User: The target is a bacterial lipoyl domain-containing protein, and the binder is a nanobody, numbered sequentially along its chain.

Target: MDVTVHGDLLGDEEEAELTAWLVADGTAVESGQPIAELETGKASVEFTAPAAGTLSILVGAGEVVAADTVVARLA

Starting nanobody: QVQLVESGGGSVQAGGSLRLSCAASGSTIRDYTIGWFRQAPGKEREGVAALRLSDGIRYYANSVKGRFTVSLDNAKNTVYLQMNSLKPEDTALYYCAAKDAENGLHMDEDDFDYWGQGTQVTVSA

Predicted structure:
């Protein structure tokens, strides 16, 4: 299952920085669990897991992401 | 339709804390984003924090990040705004508001359909 930063999280912003992963790569997570922090020029968003599973991180902390970027997978 | 009632406002010294409550009735809040807005005298109303109840995603304006936290008490159908490390600049009338969760996290007040009456927060130096 792809973990995607959907554009509705960004509001009017075109990009966000993925500033931190709140859980380690390879960690089992639950649906709705906070897993990452995104930061725009205006605000911070605490992003949650869309489902339970083992998280595989694809995009490192500090990277800039656009809307609809797949940042991780759940297995 | 949802009805919203804020409570928990008051006066506090700088560095203090307050917890605001937004009690919802008439509908479950699971289908909404609950946002907190504030309006200081002579200023425009601004969004400060939000919780999208469908997936738990939280939004914080840069001015309050690290100091304010949103949370849910599902049994009471109530969203809280915990405000720590309060500053005189946080003095405002605070409103909770609701919009359909499908309308994103954008903190444009025109997107919010239901509004409370507001609760006053005053922070003394």
């Amino acid at each position: 299952m792809d973990v995607t930063v959907h554009g509705d999280l960004l509001g009017d912003e075109e990009e966000a920085e993925l500033t931190a992963w709140l859980v380690a790569d390879g960690t089992a997570v639950e649906s709705g669990q906070p897993i990452a922090e995104l930061e725009t020029g205006k605000a911070s968003v605490e992003f949650t897991a869309p489902a339970a599973g083992t998280l595989s991180i694809l995009v490192g902390a500090g990277e800039v992401v656009a809307a609809d970027t797949v940042v991780a997978r759940l297995a | 339709q949802v009805q919203l009632v804020e409570s928990g406002g008051g006066s506090v010294q700088a560095g203090g804390s307050l917890r605001l409550s937004c009690a919802a009735s008439g509908s479950t809040i699971r289908d909404y984003t609950i946002g907190w807005f504030r309006q200081a005298p002579g200023k425009e109303r601004e969004g400060v924090a939000a919780l999208r109840l469908s997936d738990g995603i939280r939004y914080y304006a840069n001015s309050v990040k690290g100091r304010f936290t949103v949370s849910l008490d599902n049994a009471k159908n109530t969203v809280y705004l915990q405000m720590n490390s309060l500053k005189p600049e946080d003095t405002a009338l605070y409103y909770c508001a609701a919009k359909d969760a499908e309308n994103g996290l954008h903190m444009d007040e025109d997107d919010f359909d239901y509004w409370g009456q507001g609760t006053q927060v005053t922070v003394s130096a």

Where does it sit?

Model: Its CDR2 and nearby framework lie along the target strand from A43 to T48, pairing backbone to backbone. CDR3 reaches the target's helical D8 and L9 and the loop holding G11 and D12. All structures and outcomes here are computed, not measured. Each step is compared with the baseline, the best design so far.

User: Does D55K/R58N/G104S make it a weaker binder?

Model: Yes, it is predicted to be far weaker. In the starting CDR2, D55 has a backbone hydrogen bond with target T48, and R58 forms a salt bridge with target E46; CDR3's G104 only grazes target D8. The variant cannot be placed reliably, so losing that bridge is only a possible cause.

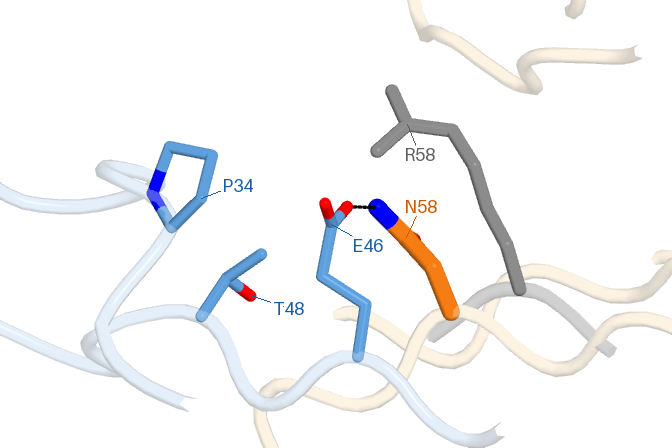
R58N near target P34, E46 and T48, with the old side chain gray, the new one orange and target residues blue. Only one of the repeated predictions is pictured each time, with dashes for its possible hydrogen bonds; the text follows the consensus of the predictions, so the two can differ.

User: Does Y59F/G104R compromise binding relative to the baseline?

Model: Yes, predicted binding falls. CDR2's F59 rests against target A43 as the tyrosine does. R104 brushes the target's D8, G11 and D12 without forming a salt bridge. These contacts don't explain the drop.

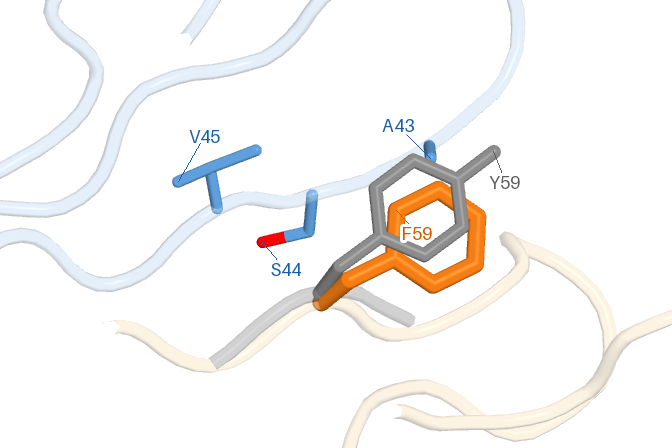
Y59F beside target A43, S44 and V45.

User: Tell me whether R58K/L105I affects binding.

Model: It seems to: predicted binding improves, making this the baseline. K58 keeps the backbone pairing and salt bridge with target E46 and also nestles against it. In CDR3, I105 trades leucine's backbone bond to target D8 and contact with V45 for contact with L9. Either substitution could be responsible.

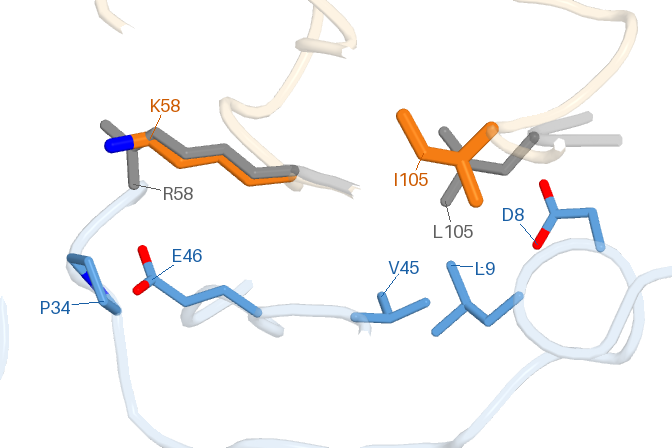
R58K/L105I with target D8, L9, V45 and E46.

User: Is it true that G56L would leave binding unaffected?

Model: No, binding is expected to rise, and L56 joins the baseline. This CDR2 glycine skims target T48, while leucine also reaches target G32. A little extra nonpolar coverage may help, though such light contacts hardly explain the gain.

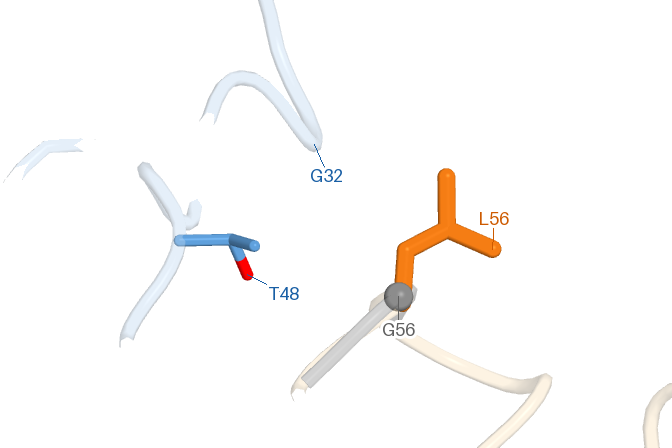
G56L near target G32 and T48.

User: Is the S54N/I105L/H106K variant worth pursuing?

Model: Not for predicted binding, which is about unchanged, so the baseline stays. CDR2 position 54 has no lasting target contact either way. L105 regains the backbone bond to target D8 but loses L9. CDR3's K106 keeps histidine's contact with target G11 and adds a salt bridge to D12. Gains and losses may cancel.

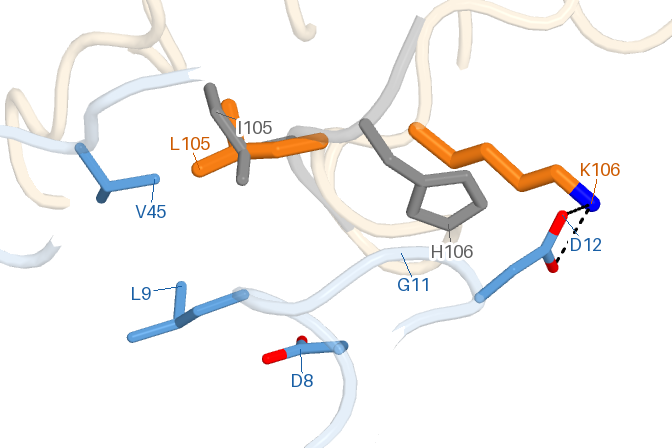
H106K/I105L with target D8, L9, G11 and D12.

User: Does S54N/L56G/H106E undermine what the baseline does well?

Model: Yes, modelled binding declines. N54 still stays clear of the target, and G56 undoes the favorable leucine, losing target G32. E106 keeps target G11 but brings negative charge near D12. Repulsion plausibly adds to the cost of the reversal.

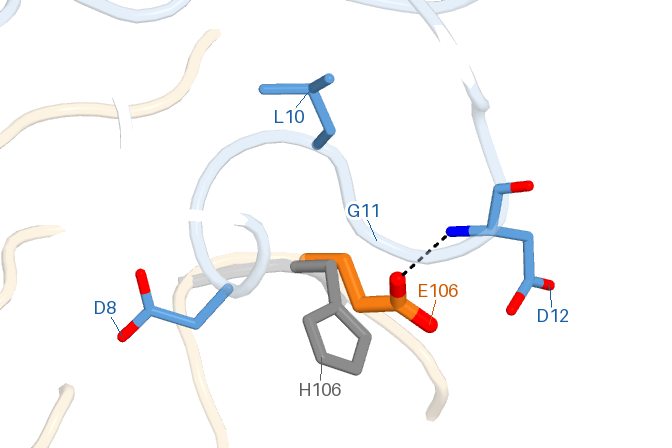
H106E near target D8, G11 and D12.

User: Does G104K/H106K make it a weaker binder?

Model: Yes, weaker in the prediction. K104 lies against target D8 more fully than glycine does, and K106 touches target G11 and bridges to D12. Lysines ought to suit this acidic patch, so the contacts don't account for the loss.

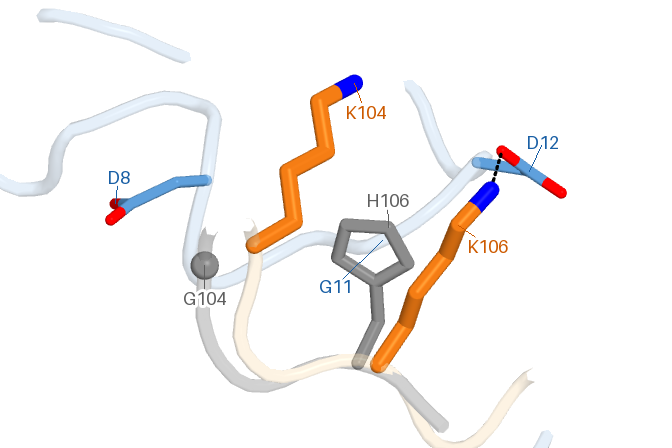
H106K/G104K beside target D8, G11 and D12.

User: Does Y59I compromise binding relative to the baseline?

Model: No, it is predicted to roughly match the baseline, which keeps Y59. Isoleucine retains target A43 and adds V45. The aromatic ring appears dispensable against these small nonpolar residues, but the added contact brings no clear benefit.

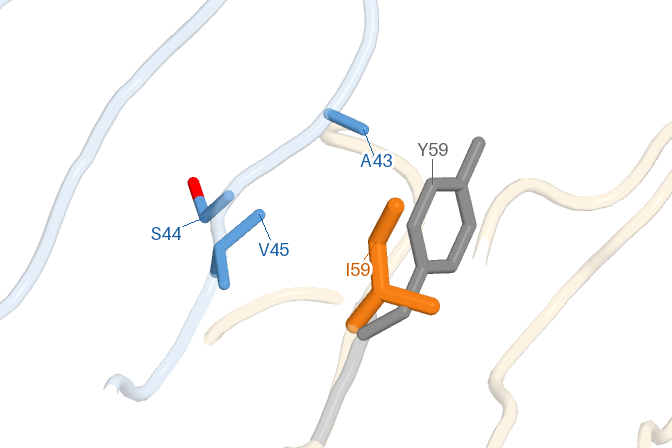
Y59I beside target A43, S44 and V45.

User: Tell me whether I57K affects binding.

Model: It seems to: predicted binding weakens sharply. CDR2's I57 sits against the target's L9, F47 and T48. Lysine reaches the same residues and even hydrogen-bonds to T48, but that probably cannot repay the cost of putting a charge in a largely hydrophobic spot.

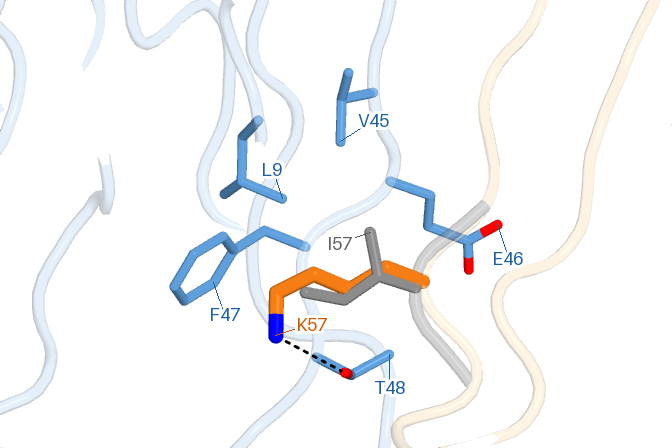
I57K with target L9, F47 and T48.

User: Is it true that L56N/I57Q/K58N would leave binding unaffected?

Model: No, computed binding drops steeply, and no trustworthy arrangement of the complex emerges. Neutral polar side chains replace the leucine near target G32, the isoleucine against L9 and F47, and the lysine paired with E46. CDR2 likely loses both hydrophobic and electrostatic grip.

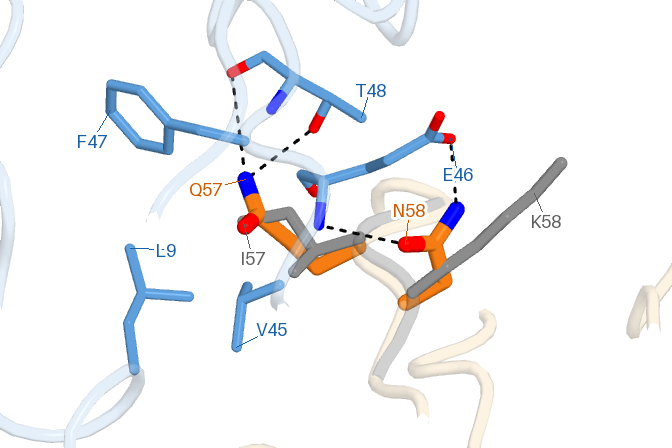
I57Q/K58N near target L9, E46, F47 and T48.

User: Is the G104K/I105L/H106K variant worth pursuing?

Model: Yes, it is predicted to bind better and becomes the baseline. K104 meets target D8 and G11, and K106 bridges to D12. L105 keeps target L9 while recovering V45 and the backbone bond to D8. Only position 105 separates this from the unfavorable G104K/H106K, so leucine makes the difference between these lysines, perhaps by seating the loop better than beta-branched isoleucine.

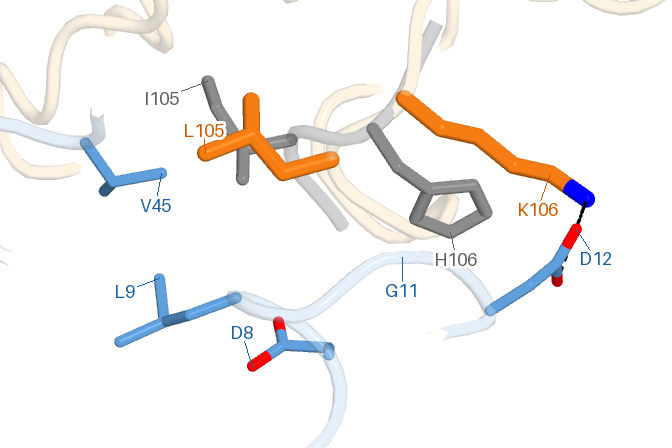
I105L/H106K with target D8, L9, G11, D12 and V45.

User: Does L56M/I57S/L105H undermine what the baseline does well?

Model: Yes, predicted binding is far worse. M56 loses target G32. S57 hydrogen-bonds to target T48 but offers L9 and F47 little nonpolar surface. H105 gives up leucine's backbone bond and hydrophobic contacts, merely skimming target G7 and D8. Elsewhere, binder R52 and N62 gain contacts, but the salt bridges from binder K65 to target E37 and from K106 to D12 disappear. Poorer hydrophobic anchoring may shift the whole interface.

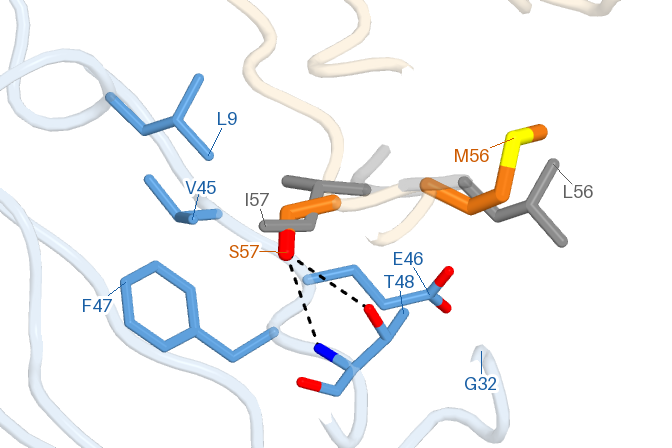
I57S/L56M near target L9, G32, F47 and T48.

User: Does I57E/Y59D/K104I make it a weaker binder?

Model: Yes, much weaker by prediction, with no dependable binding geometry. Acids replace the side chains covering target L9, F47 and A43, and the lysine beside target D8 goes. Negative charge probably suits neither those nonpolar residues nor the nearby target E46.

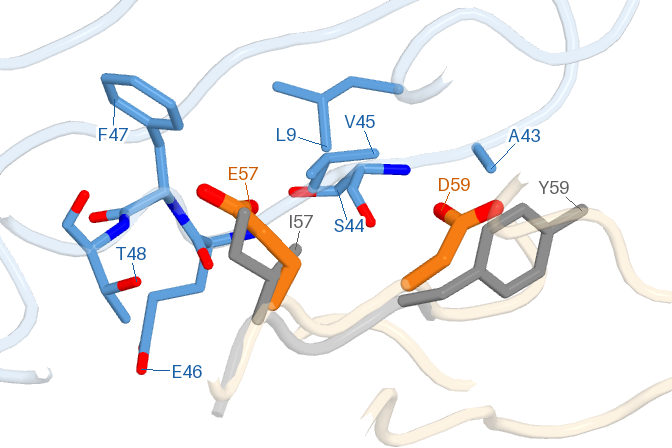
I57E/Y59D laid onto the earlier design's pose, near target L9, A43, E46 and F47.

User: Does T28G/N103L/D110E compromise binding relative to the baseline?

Model: No, it is a predicted improvement and is carried forward. Position 28 in CDR1 and positions 103 and 110 in CDR3 make no sustained target contact before or after. The only new feature is binder D108 approaching target D12, a like-charge pairing. The contacts don't explain the gain; an effect on loop shape is conceivable.

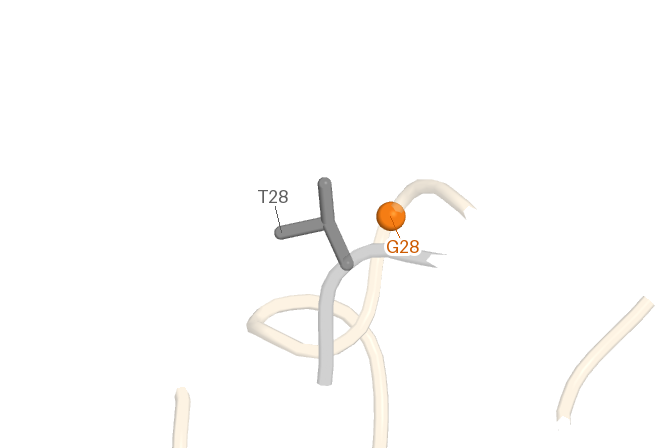
T28G, with no target residue close enough to be drawn.

User: Tell me whether R52Y/Y59E/L105F affects binding.

Model: It seems to: modelled binding weakens greatly. In CDR2, Y52 loses arginine's salt bridge to target D8, and E59 sets a charge against nonpolar target A43. F105 keeps the backbone bond and target L9 but loses V45. Binder K104 also leaves target G11, and D108 moves away from D12. Any of the substitutions could contribute.

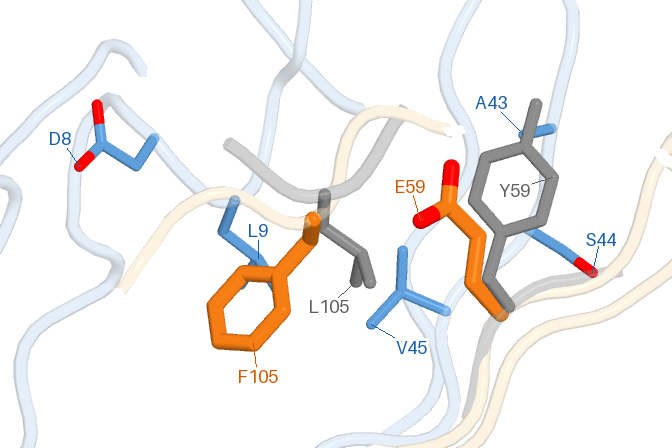
L105F/Y59E with target D8, L9, A43 and V45.

User: Is it true that K58N/K106L would leave binding unaffected?

Model: No, expected binding falls a long way. N58 keeps the backbone pairing and adds hydrogen bonds with target E46, while L106 keeps G11 but loses D12. The salt bridges to both acids are gone, which likely outweighs the new bonds and binder D108's retreat from D12.

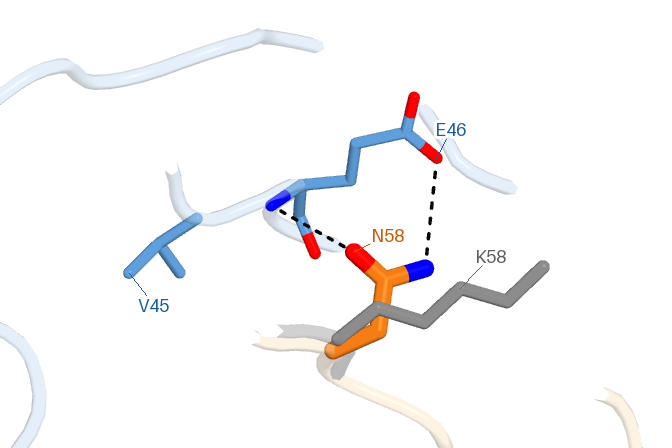
K58N beside target V45 and E46.

User: Which design is best overall?

Model: The baseline reached with T28G/N103L/D110E. It differs from the start by T28G/G56L/R58K/N103L/G104K/H106K/D110E and is predicted to bind far better, with a confidently modelled interface.

Final nanobody: QVQLVESGGGSVQAGGSLRLSCAASGSGIRDYTIGWFRQAPGKEREGVAALRLSDLIKYYANSVKGRFTVSLDNAKNTVYLQMNSLKPEDTALYYCAAKDAELKLKMDEEDFDYWGQGTQVTVSA

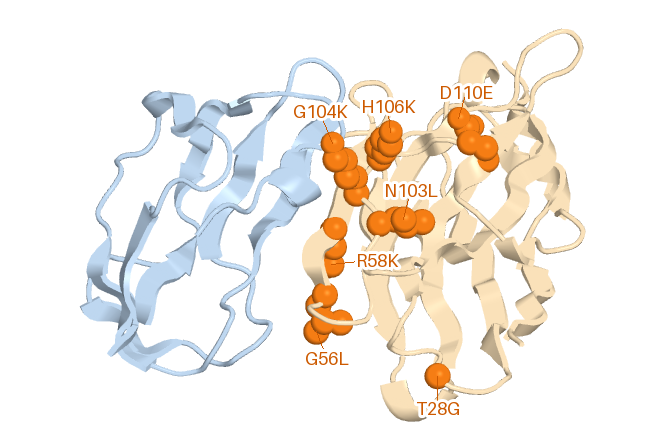
The whole final complex, with the target pale blue, the binder pale orange and side chains that differ from the start as orange spheres.

User: What does this target want from a binder?

Model: The predictions favor hydrophobic anchors flanked by positive charges. Binder I57 covers target L9 and F47, and L105 meets L9 and V45 while bonding to D8 through its backbone. Leucine beats glycine at 56, and tyrosine or isoleucine serves at 59.

Around them, binder R52, K58 and K106 pair with target D8, E46 and D12. The lysines at 104 and 106 are favored together with L105, but not with I105. In the final framework, Y60 and N62 make backbone bonds to target S44 and K42, and K65 bridges to E39, though no step substitutes them.

The predictions argue against charged or polar residues at binder position 57, with lysine the clearest case. Acids at 59 or 106, asparagine at 58 and loss of R52 also look unfavorable, although each appears only alongside other substitutions. Extra hydrogen bonds do not seem to make up for a lost hydrophobic anchor or salt bridge.